Target, a putative aminopeptidase from Chloroflexota: MHEIAHQWWYSLVGNDSALEPWLDEALATYSERIFYENNYPANISWWWQFRVNYFDPTGYVDTNIYNGGSFRLYTNAVYFQGALFLDELRERMGYGNFSKFLKEYATRYAYGYATAYDFFNLQREIVDVNISDLFNTYFLSEY

Starting design, a 71-residue minibinder: MEKIYNKDERIKAILEEYPDVTEEVLREQGMTREEFIEFLRSVIKDLGIDEEDLKNYVKSMRKYLEEQRKR

The two are predicted to dock like this:
């Protein structure tokens, strides 16, 4: 089930995997959380502990393979901080709006290409909430 | 080399080295052994964890599970 969701995201919306890898890697990582919610709801705390928090992640989600340093620092920033960011974004937007946002993102950019600007422009189109603190915490840039 | 030693064989060996932790994870989380292996595979893929890191990772689950039982 996890691998099917990962392949679905990777196959559906393209991104620049060298310059903006978080657009697929953070979504793929966070999709595992969503599958745990739907299939193993009693295991969500265990998933967070051992998939993300065990590694005590740091760094900025929009770093890339050229600026990430070591592979471990890169995955901490892009994958694990990315998952934490998406969880906070979902709470800010509300679960219904976040679901609507992901459906619209997948539909609008199906078989095409999306940038970080495309992601956040659509996010604001769905619901305009203040996420300035999330940019400060998780991102090098403001989108 | 790439056809003989896959990540699943390494994971299975470590789970057999720590059978008490493995059995408790499967029971407490309601997972099959295959689901637990798939979870560990995804973590290894993202982090490039070596064998020693994976052993420590599996061992750390013991303390977490003990704390969950006390609630």
């Amino acid at each position: 089930m996890h691998e099917i969701a990962h392949q679905w995201w990777y196959s559906l919306v393209g991104n620049d995997s060298a310059l903006e890898p978080w657009l697929d890697e953070a979504l793929a990582t966070y999709s595992e959380r969503i599958f745990y919610e739907n299939n193993y709801p009693a295991n969500i705390s265990w998933w967070w502990q051992f998939r993300v928090n065990y590694f005590d992640p740091t760094g900025y989600v929009d770093t890339n393979i050229y600026n990430g340093g070591s592979f471990r620092l890169y995955t901490n920033a892009v994958y694990f901080q990315g998952a934490l960011f998406l969880d906070e974004l979902r709470e800010r937007m509300g679960y219904g709006n976040f679901s609507k946002f992901l459906k619209e993102y997948a539909t609008r950019y199906a078989y095409g290409y999306a940038t970080a600007y495309d992601f956040f422009n659509l996010q604001r189109e769905i619901v305009d909430v203040n996420i300035s603190d999330l940019f400060n915490t998780y991102f090098l840039s403001e989108y | 080399m790439e056809k003989i030693y896959n990540k699943d064989e390494r994971i299975k060996a470590i789970l057999e080295e720590y059978p008490d932790v493995t059995e408790e994870v499967l029971r407490e989380q309601g997972m099959t052994r295959e689901e637990f292996i798939e979870f560990l595979r995804s973590v290894i893929k993202d982090l490039g964890i070596d064998e020693e890191d994976l052993k420590n990772y599996v061992k750390s689950m013991r303390k977490y599970l003990e704390e969950q039982r006390k609630r």

The site is mostly helical and rich in aromatic side chains. It includes target F35, Y36, W46, F50, Y54, F55, Y79 and F80, with Y40 and N43 in a loop and positive charges at R51 and R72. All structures and effects on binding described here are computed, not measured. Each trial modifies the parent, meaning the best design so far.

Trial 1 makes I49M in a binder loop. The starting design cannot be placed reliably on the target, so the contacts of I49 are unknown. After I49M, the binder is predicted to bind tighter, and the change is kept. M49 rests against target F55, where its flexible, nonpolar side chain may help the binder settle.

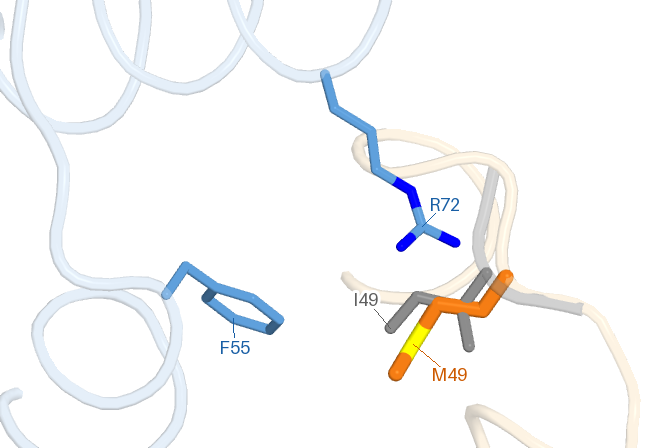
I49M beside target F55 and R72, with the old side chain gray, the new one orange and target residues blue. Dashes in these pictures mark polar contacts in a single prediction; some don't hold up in repeat predictions, and the text doesn't count them.

Trial 2 makes G30K+Y57M+S60W. Binder G30 grazes target Y40 and N43, and S60 meets target Y54. Binder Y57 lies against target F50, Y54 and F55 and hydrogen-bonds to the F50 backbone. Against the parent, this variant loses on predicted affinity. M57 keeps the aromatic neighbors but not the hydrogen bond, W60 still meets target Y54, and K30 has no stable partner. The missing bond is a plausible cause, though it is not isolated.

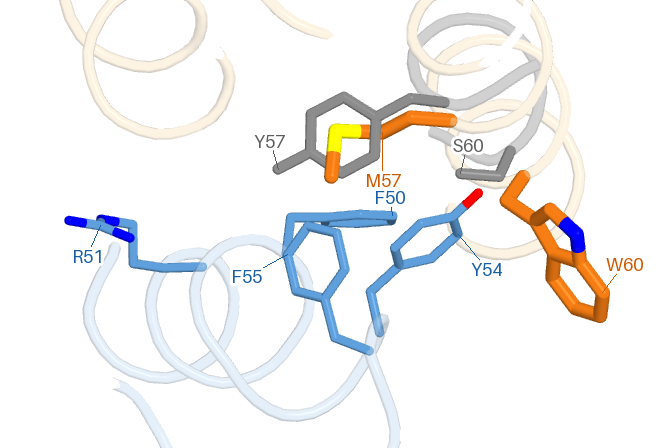
Y57M+S60W with target F50, R51, Y54 and F55.

Trial 3 makes V25G+D46S+N56D. Binder V25 touches target W46, and N56 brushes target Y54. Binder D46 forms a salt bridge with target R51, a backbone hydrogen bond to T75 and a contact with Y79. The computed verdict on binding is strongly unfavorable. No reliable pose remains to inspect, but serine cannot form the salt bridge, and glycine may weaken the binder's second helix.

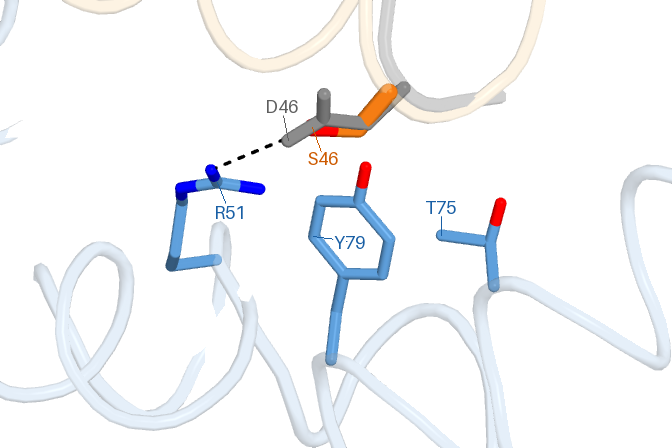
D46S with target R51, T75 and Y79.

Trial 4 makes S60A in the binder's fourth helix, where serine touches target Y54. This binder is expected to bind much like the parent, which stays. Alanine keeps the contact, suggesting that the hydroxyl adds little.

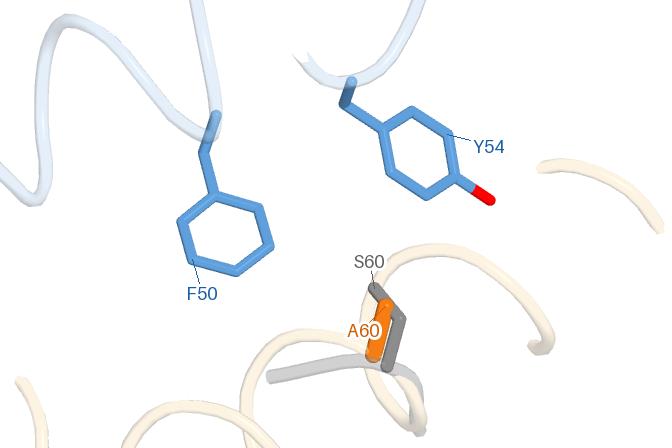
S60A with target F50 and Y54.

Trial 5 makes R10I+Q29L. Binder R10 has no lasting target contact, while Q29 sits against target N43 and W46 and makes a backbone hydrogen bond to N43. After these changes, predicted binding is much tighter, and the variant becomes the parent. L29 retains the glutamine's contacts, and I10 remains off the interface. Binder M31 gains target Y40, while binder F36, G48 and S60 lose interactions. Leucine may suit the tryptophan surface better, but neither change can be credited alone.

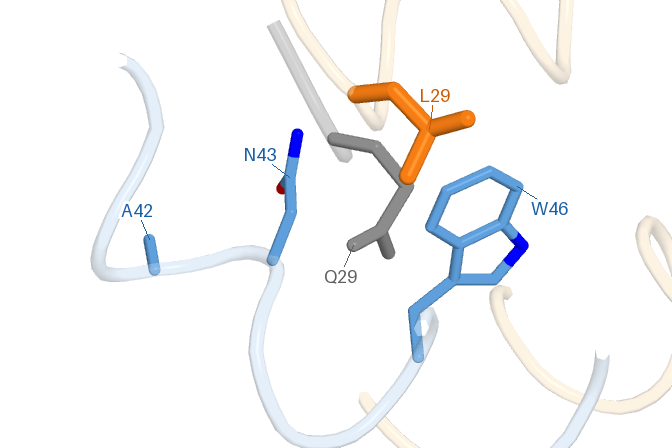
Q29L with target A42, N43 and W46.

Trial 6 makes L47F in the binder's third helix. L47 contacts target F55, T75 and F80, with a backbone hydrogen bond to R72. The variant ties with the parent on modelled affinity and is not kept. F47 preserves the bond and trades packing against target T75 for R72, so the ring seems to fit without adding much.

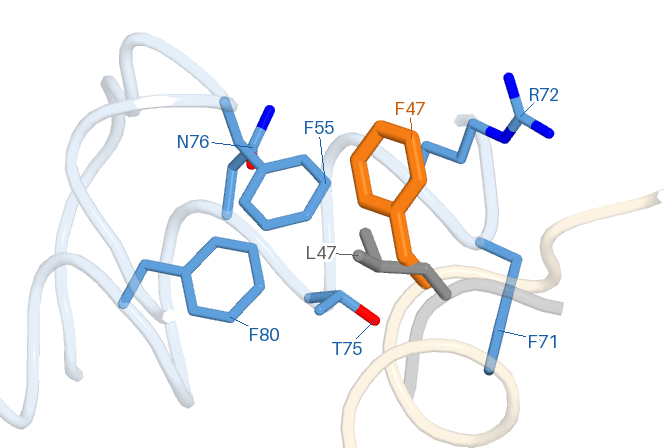
L47F with target F55, R72, T75 and F80.

Trial 7 makes M61T, at a methionine that spans target W46 and F50. For this change, the predicted binding verdict is strongly unfavorable. T61 reaches only F50, and binder M31 loses target Y40 and W46. Short, branched threonine probably cannot cover both rings, and it is also less suited to a helix.

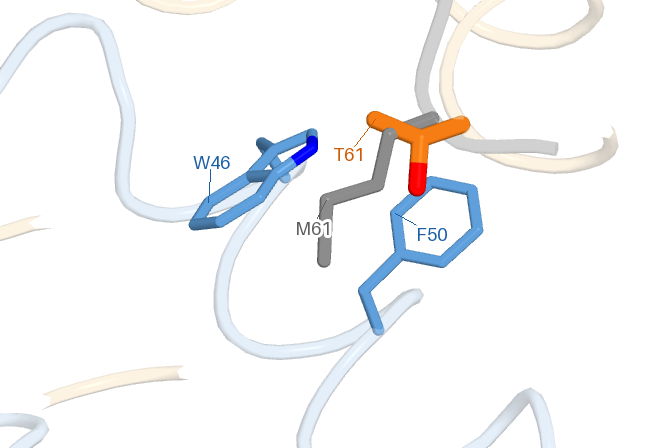
M61T with target W46 and F50.

Trial 8 makes G30N+E35D+F39H. Binder G30 skims target Y40, E35 touches and hydrogen-bonds to that tyrosine, and F39 lies among target W46, W47, F50 and R51. This binder is predicted to hold the target more tightly, and all three changes carry forward. D35 keeps the bond and adds target F35, H39 retains only target W46 and R51, and N30 stays marginal. Binder T32 gains a backbone hydrogen bond to target Y40, while binder F36 and E38 reach target W46 and H2, respectively. The shorter acid may draw this region closer, though its share is unknown.

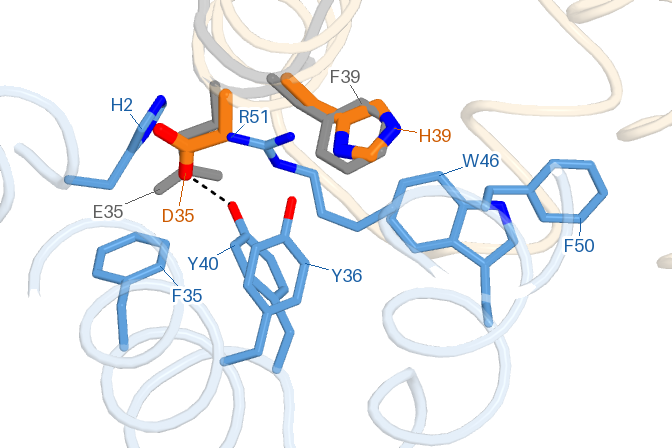
E35D+F39H with target F35, Y40, W46, F50 and R51.

Trial 9 makes N30P+G48S+Y64F. Binder N30 grazes target Y40, G48 makes a backbone hydrogen bond to target R72, and Y64 rests on target W46, Q49 and F50. After these changes, the binder is expected to bind more loosely. F64 keeps its neighbors and P30 meets target N43, but S48 loses the bond to R72, and binder L29 loses its bond to N43. Altered backbone geometry in either loop could be responsible.

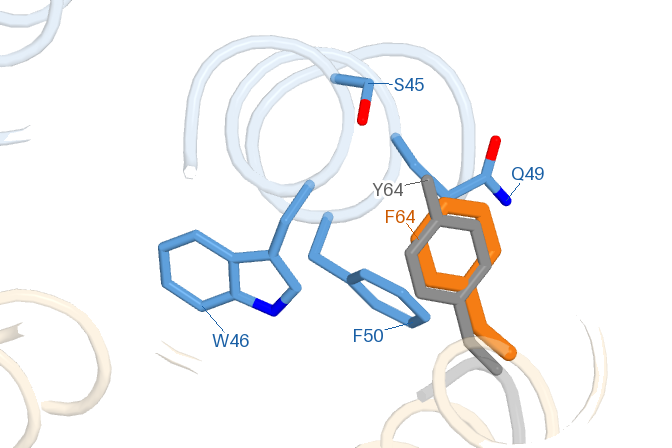
Y64F with target S45, W46, Q49 and F50.

Trial 10 makes D35L+M61L. Binder D35 contacts target F35 and hydrogen-bonds to Y40, while binder M61 covers target W46 and F50. Against the parent, the variant loses heavily on computed affinity. Both leucines keep the packing partners, and L35 adds target Y36, but target Y40 loses its hydrogen bonds to binder positions 35 and 32 and its contact with binder M31. This points toward D35L, although leucine may also fit poorly at 61.

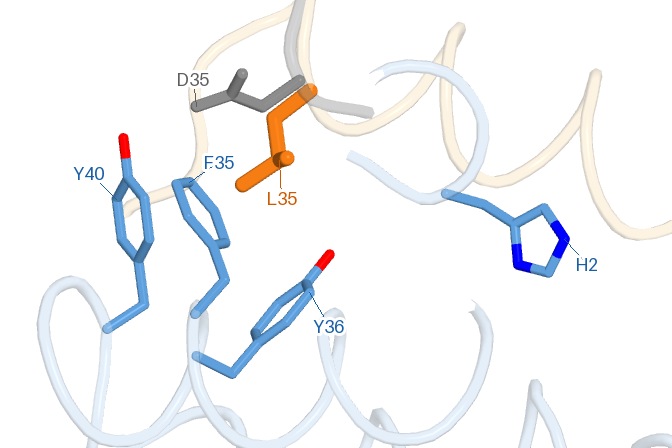
D35L with target H2, F35, Y36 and Y40.

Trial 11 makes M1Q at the binder's N terminus, which has no persistent target contact. The predicted verdict is neutral, and the parent stays. Q1 also finds no partner, which probably explains the result.

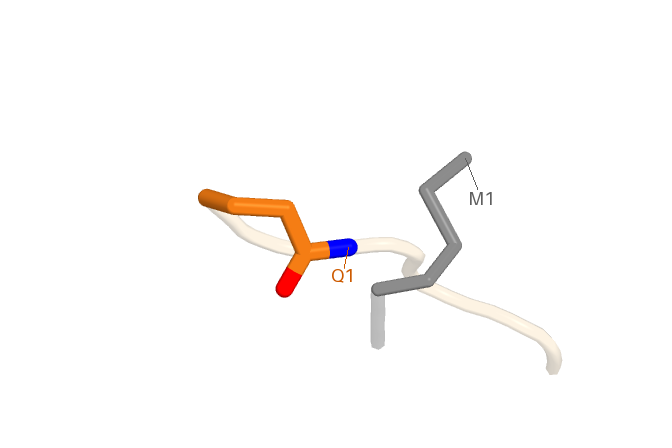
M1Q, with the old binder laid onto the new pose and no target residue close enough to draw.

Trial 12 makes V21A+G48R. Binder V21 is off the interface, and G48 makes the backbone bond to target R72. This binder is modelled to bind about as well as the parent and is not adopted. R48 gives up the bond but leans on target F71, which may compensate.

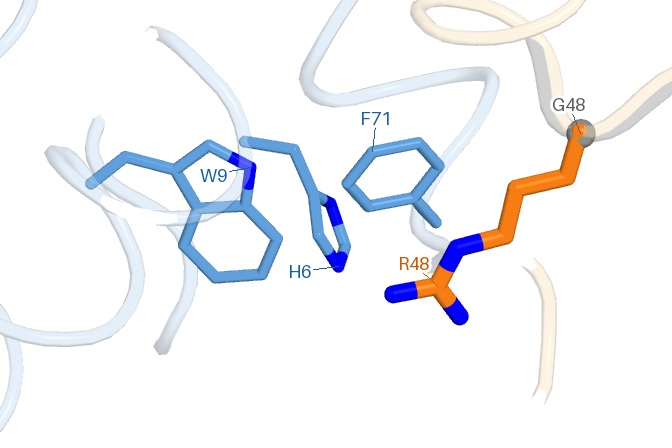
G48R with target H6, W9 and F71, the old binder laid onto the new pose.

Trial 13 makes V43L+D46W. Binder V43 touches target F55, and D46 pairs with target R51 while contacting T75 and Y79. After these changes, predicted binding is much looser. L43 keeps F55, and the new tryptophan meets target H2, T75 and Y79, but the salt bridge is gone. Binder M31 and T32 also let go of target Y40. As in trial 3, removing the acid is a likely but unisolated cause.

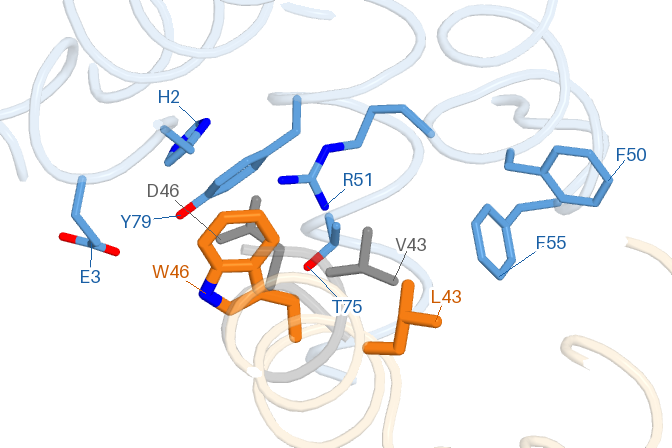
V43L+D46W with target H2, R51, F55, T75 and Y79.

Trial 14 makes L29N+M49Y+Y64F. Binder L29 sits on target N43 and W46, M49 now only brushes target F55 and R72, and Y64 covers target W46, Q49 and F50. The variant falls far behind the parent on predicted affinity. Y49 packs more fully and F64 keeps its partners, but N29 loses the backbone bond to target N43, and binder M31 and T32 disengage from target Y40. Asparagine may unsettle this stretch. However, Y64F also appears in trial 9, so a cost from losing its hydroxyl cannot be excluded.

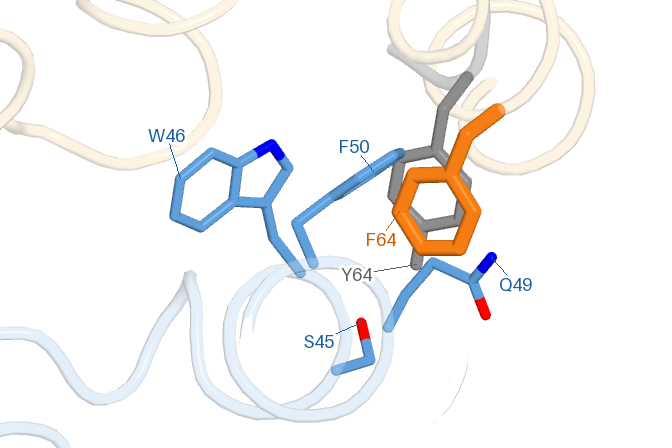
Y64F beside target S45, W46, Q49 and F50.

Trial 15 makes E34N+V43A. Binder E34 has no regular target partner, while V43 contacts target F55. For this pair, the computed binding verdict is unfavorable. N34 remains unengaged, and A43 loses F55 and merely grazes target R51. Alanine is probably too small to fill the space.

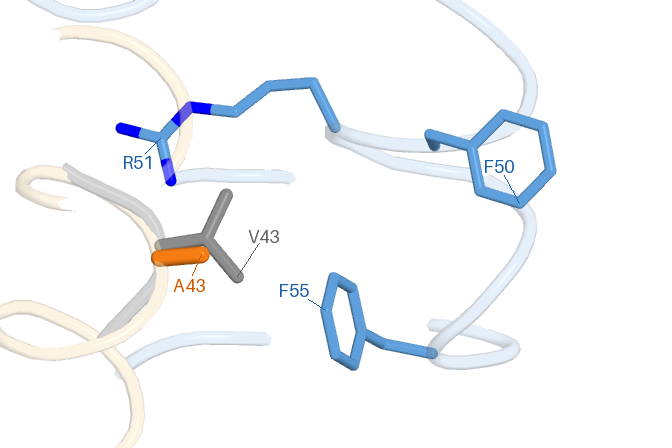
V43A with target F50, R51 and F55.

Trial 16 makes L47F on the current parent, where leucine contacts target F55, R72, T75 and F80. This binder is expected to bind like the parent, which is retained. F47 keeps F55 and R72, including the backbone bond, but loses T75 and F80. New contacts from binder V43 and M49 may offset that loss.

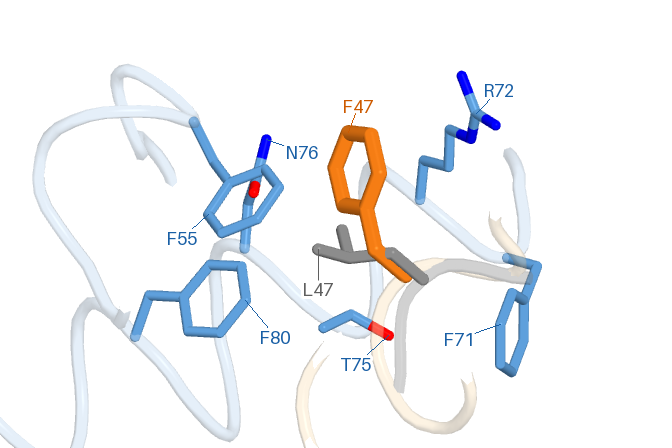
L47F beside target F55, R72, T75 and F80.

The best design comes from trial 8 and carries R10I+Q29L+G30N+E35D+F39H+I49M. It has a confidently modelled interface and is predicted to bind far better than the start.

Final sequence: MEKIYNKDEIIKAILEEYPDVTEEVLRELNMTREDFIEHLRSVIKDLGMDEEDLKNYVKSMRKYLEEQRKR

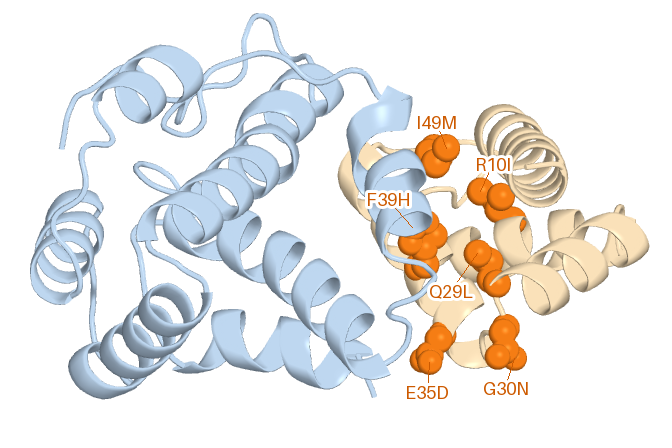
The final complex, with the target pale blue, the binder pale orange and side chains that differ from the start as orange spheres.

The predictions favor a binder that covers the target's aromatic surface and secures it with polar contacts. Target W46 and F50 are served by a long nonpolar side chain at binder 61, where methionine over threonine is the clearest single-change preference, supported by binder L29 and Y64. Around target F55, the favored binder has valine at 43, leucine or phenylalanine at 47, methionine at 49 and a hydrogen-bonding tyrosine at 57.

The polar preferences are inferred from combined changes: aspartate at binder 35 for target Y40, aspartate at 46 for target R51, and backbone bonds from binder 29 and 32 to target N43 and Y40. Binder H39 also lies against target W46 and R51, and binder D53, never varied, pairs with target R72. The predictions argue against shortening binder 61 or 43, removing the acids at 35 and 46, or trading these hydrogen bonds for nonpolar bulk.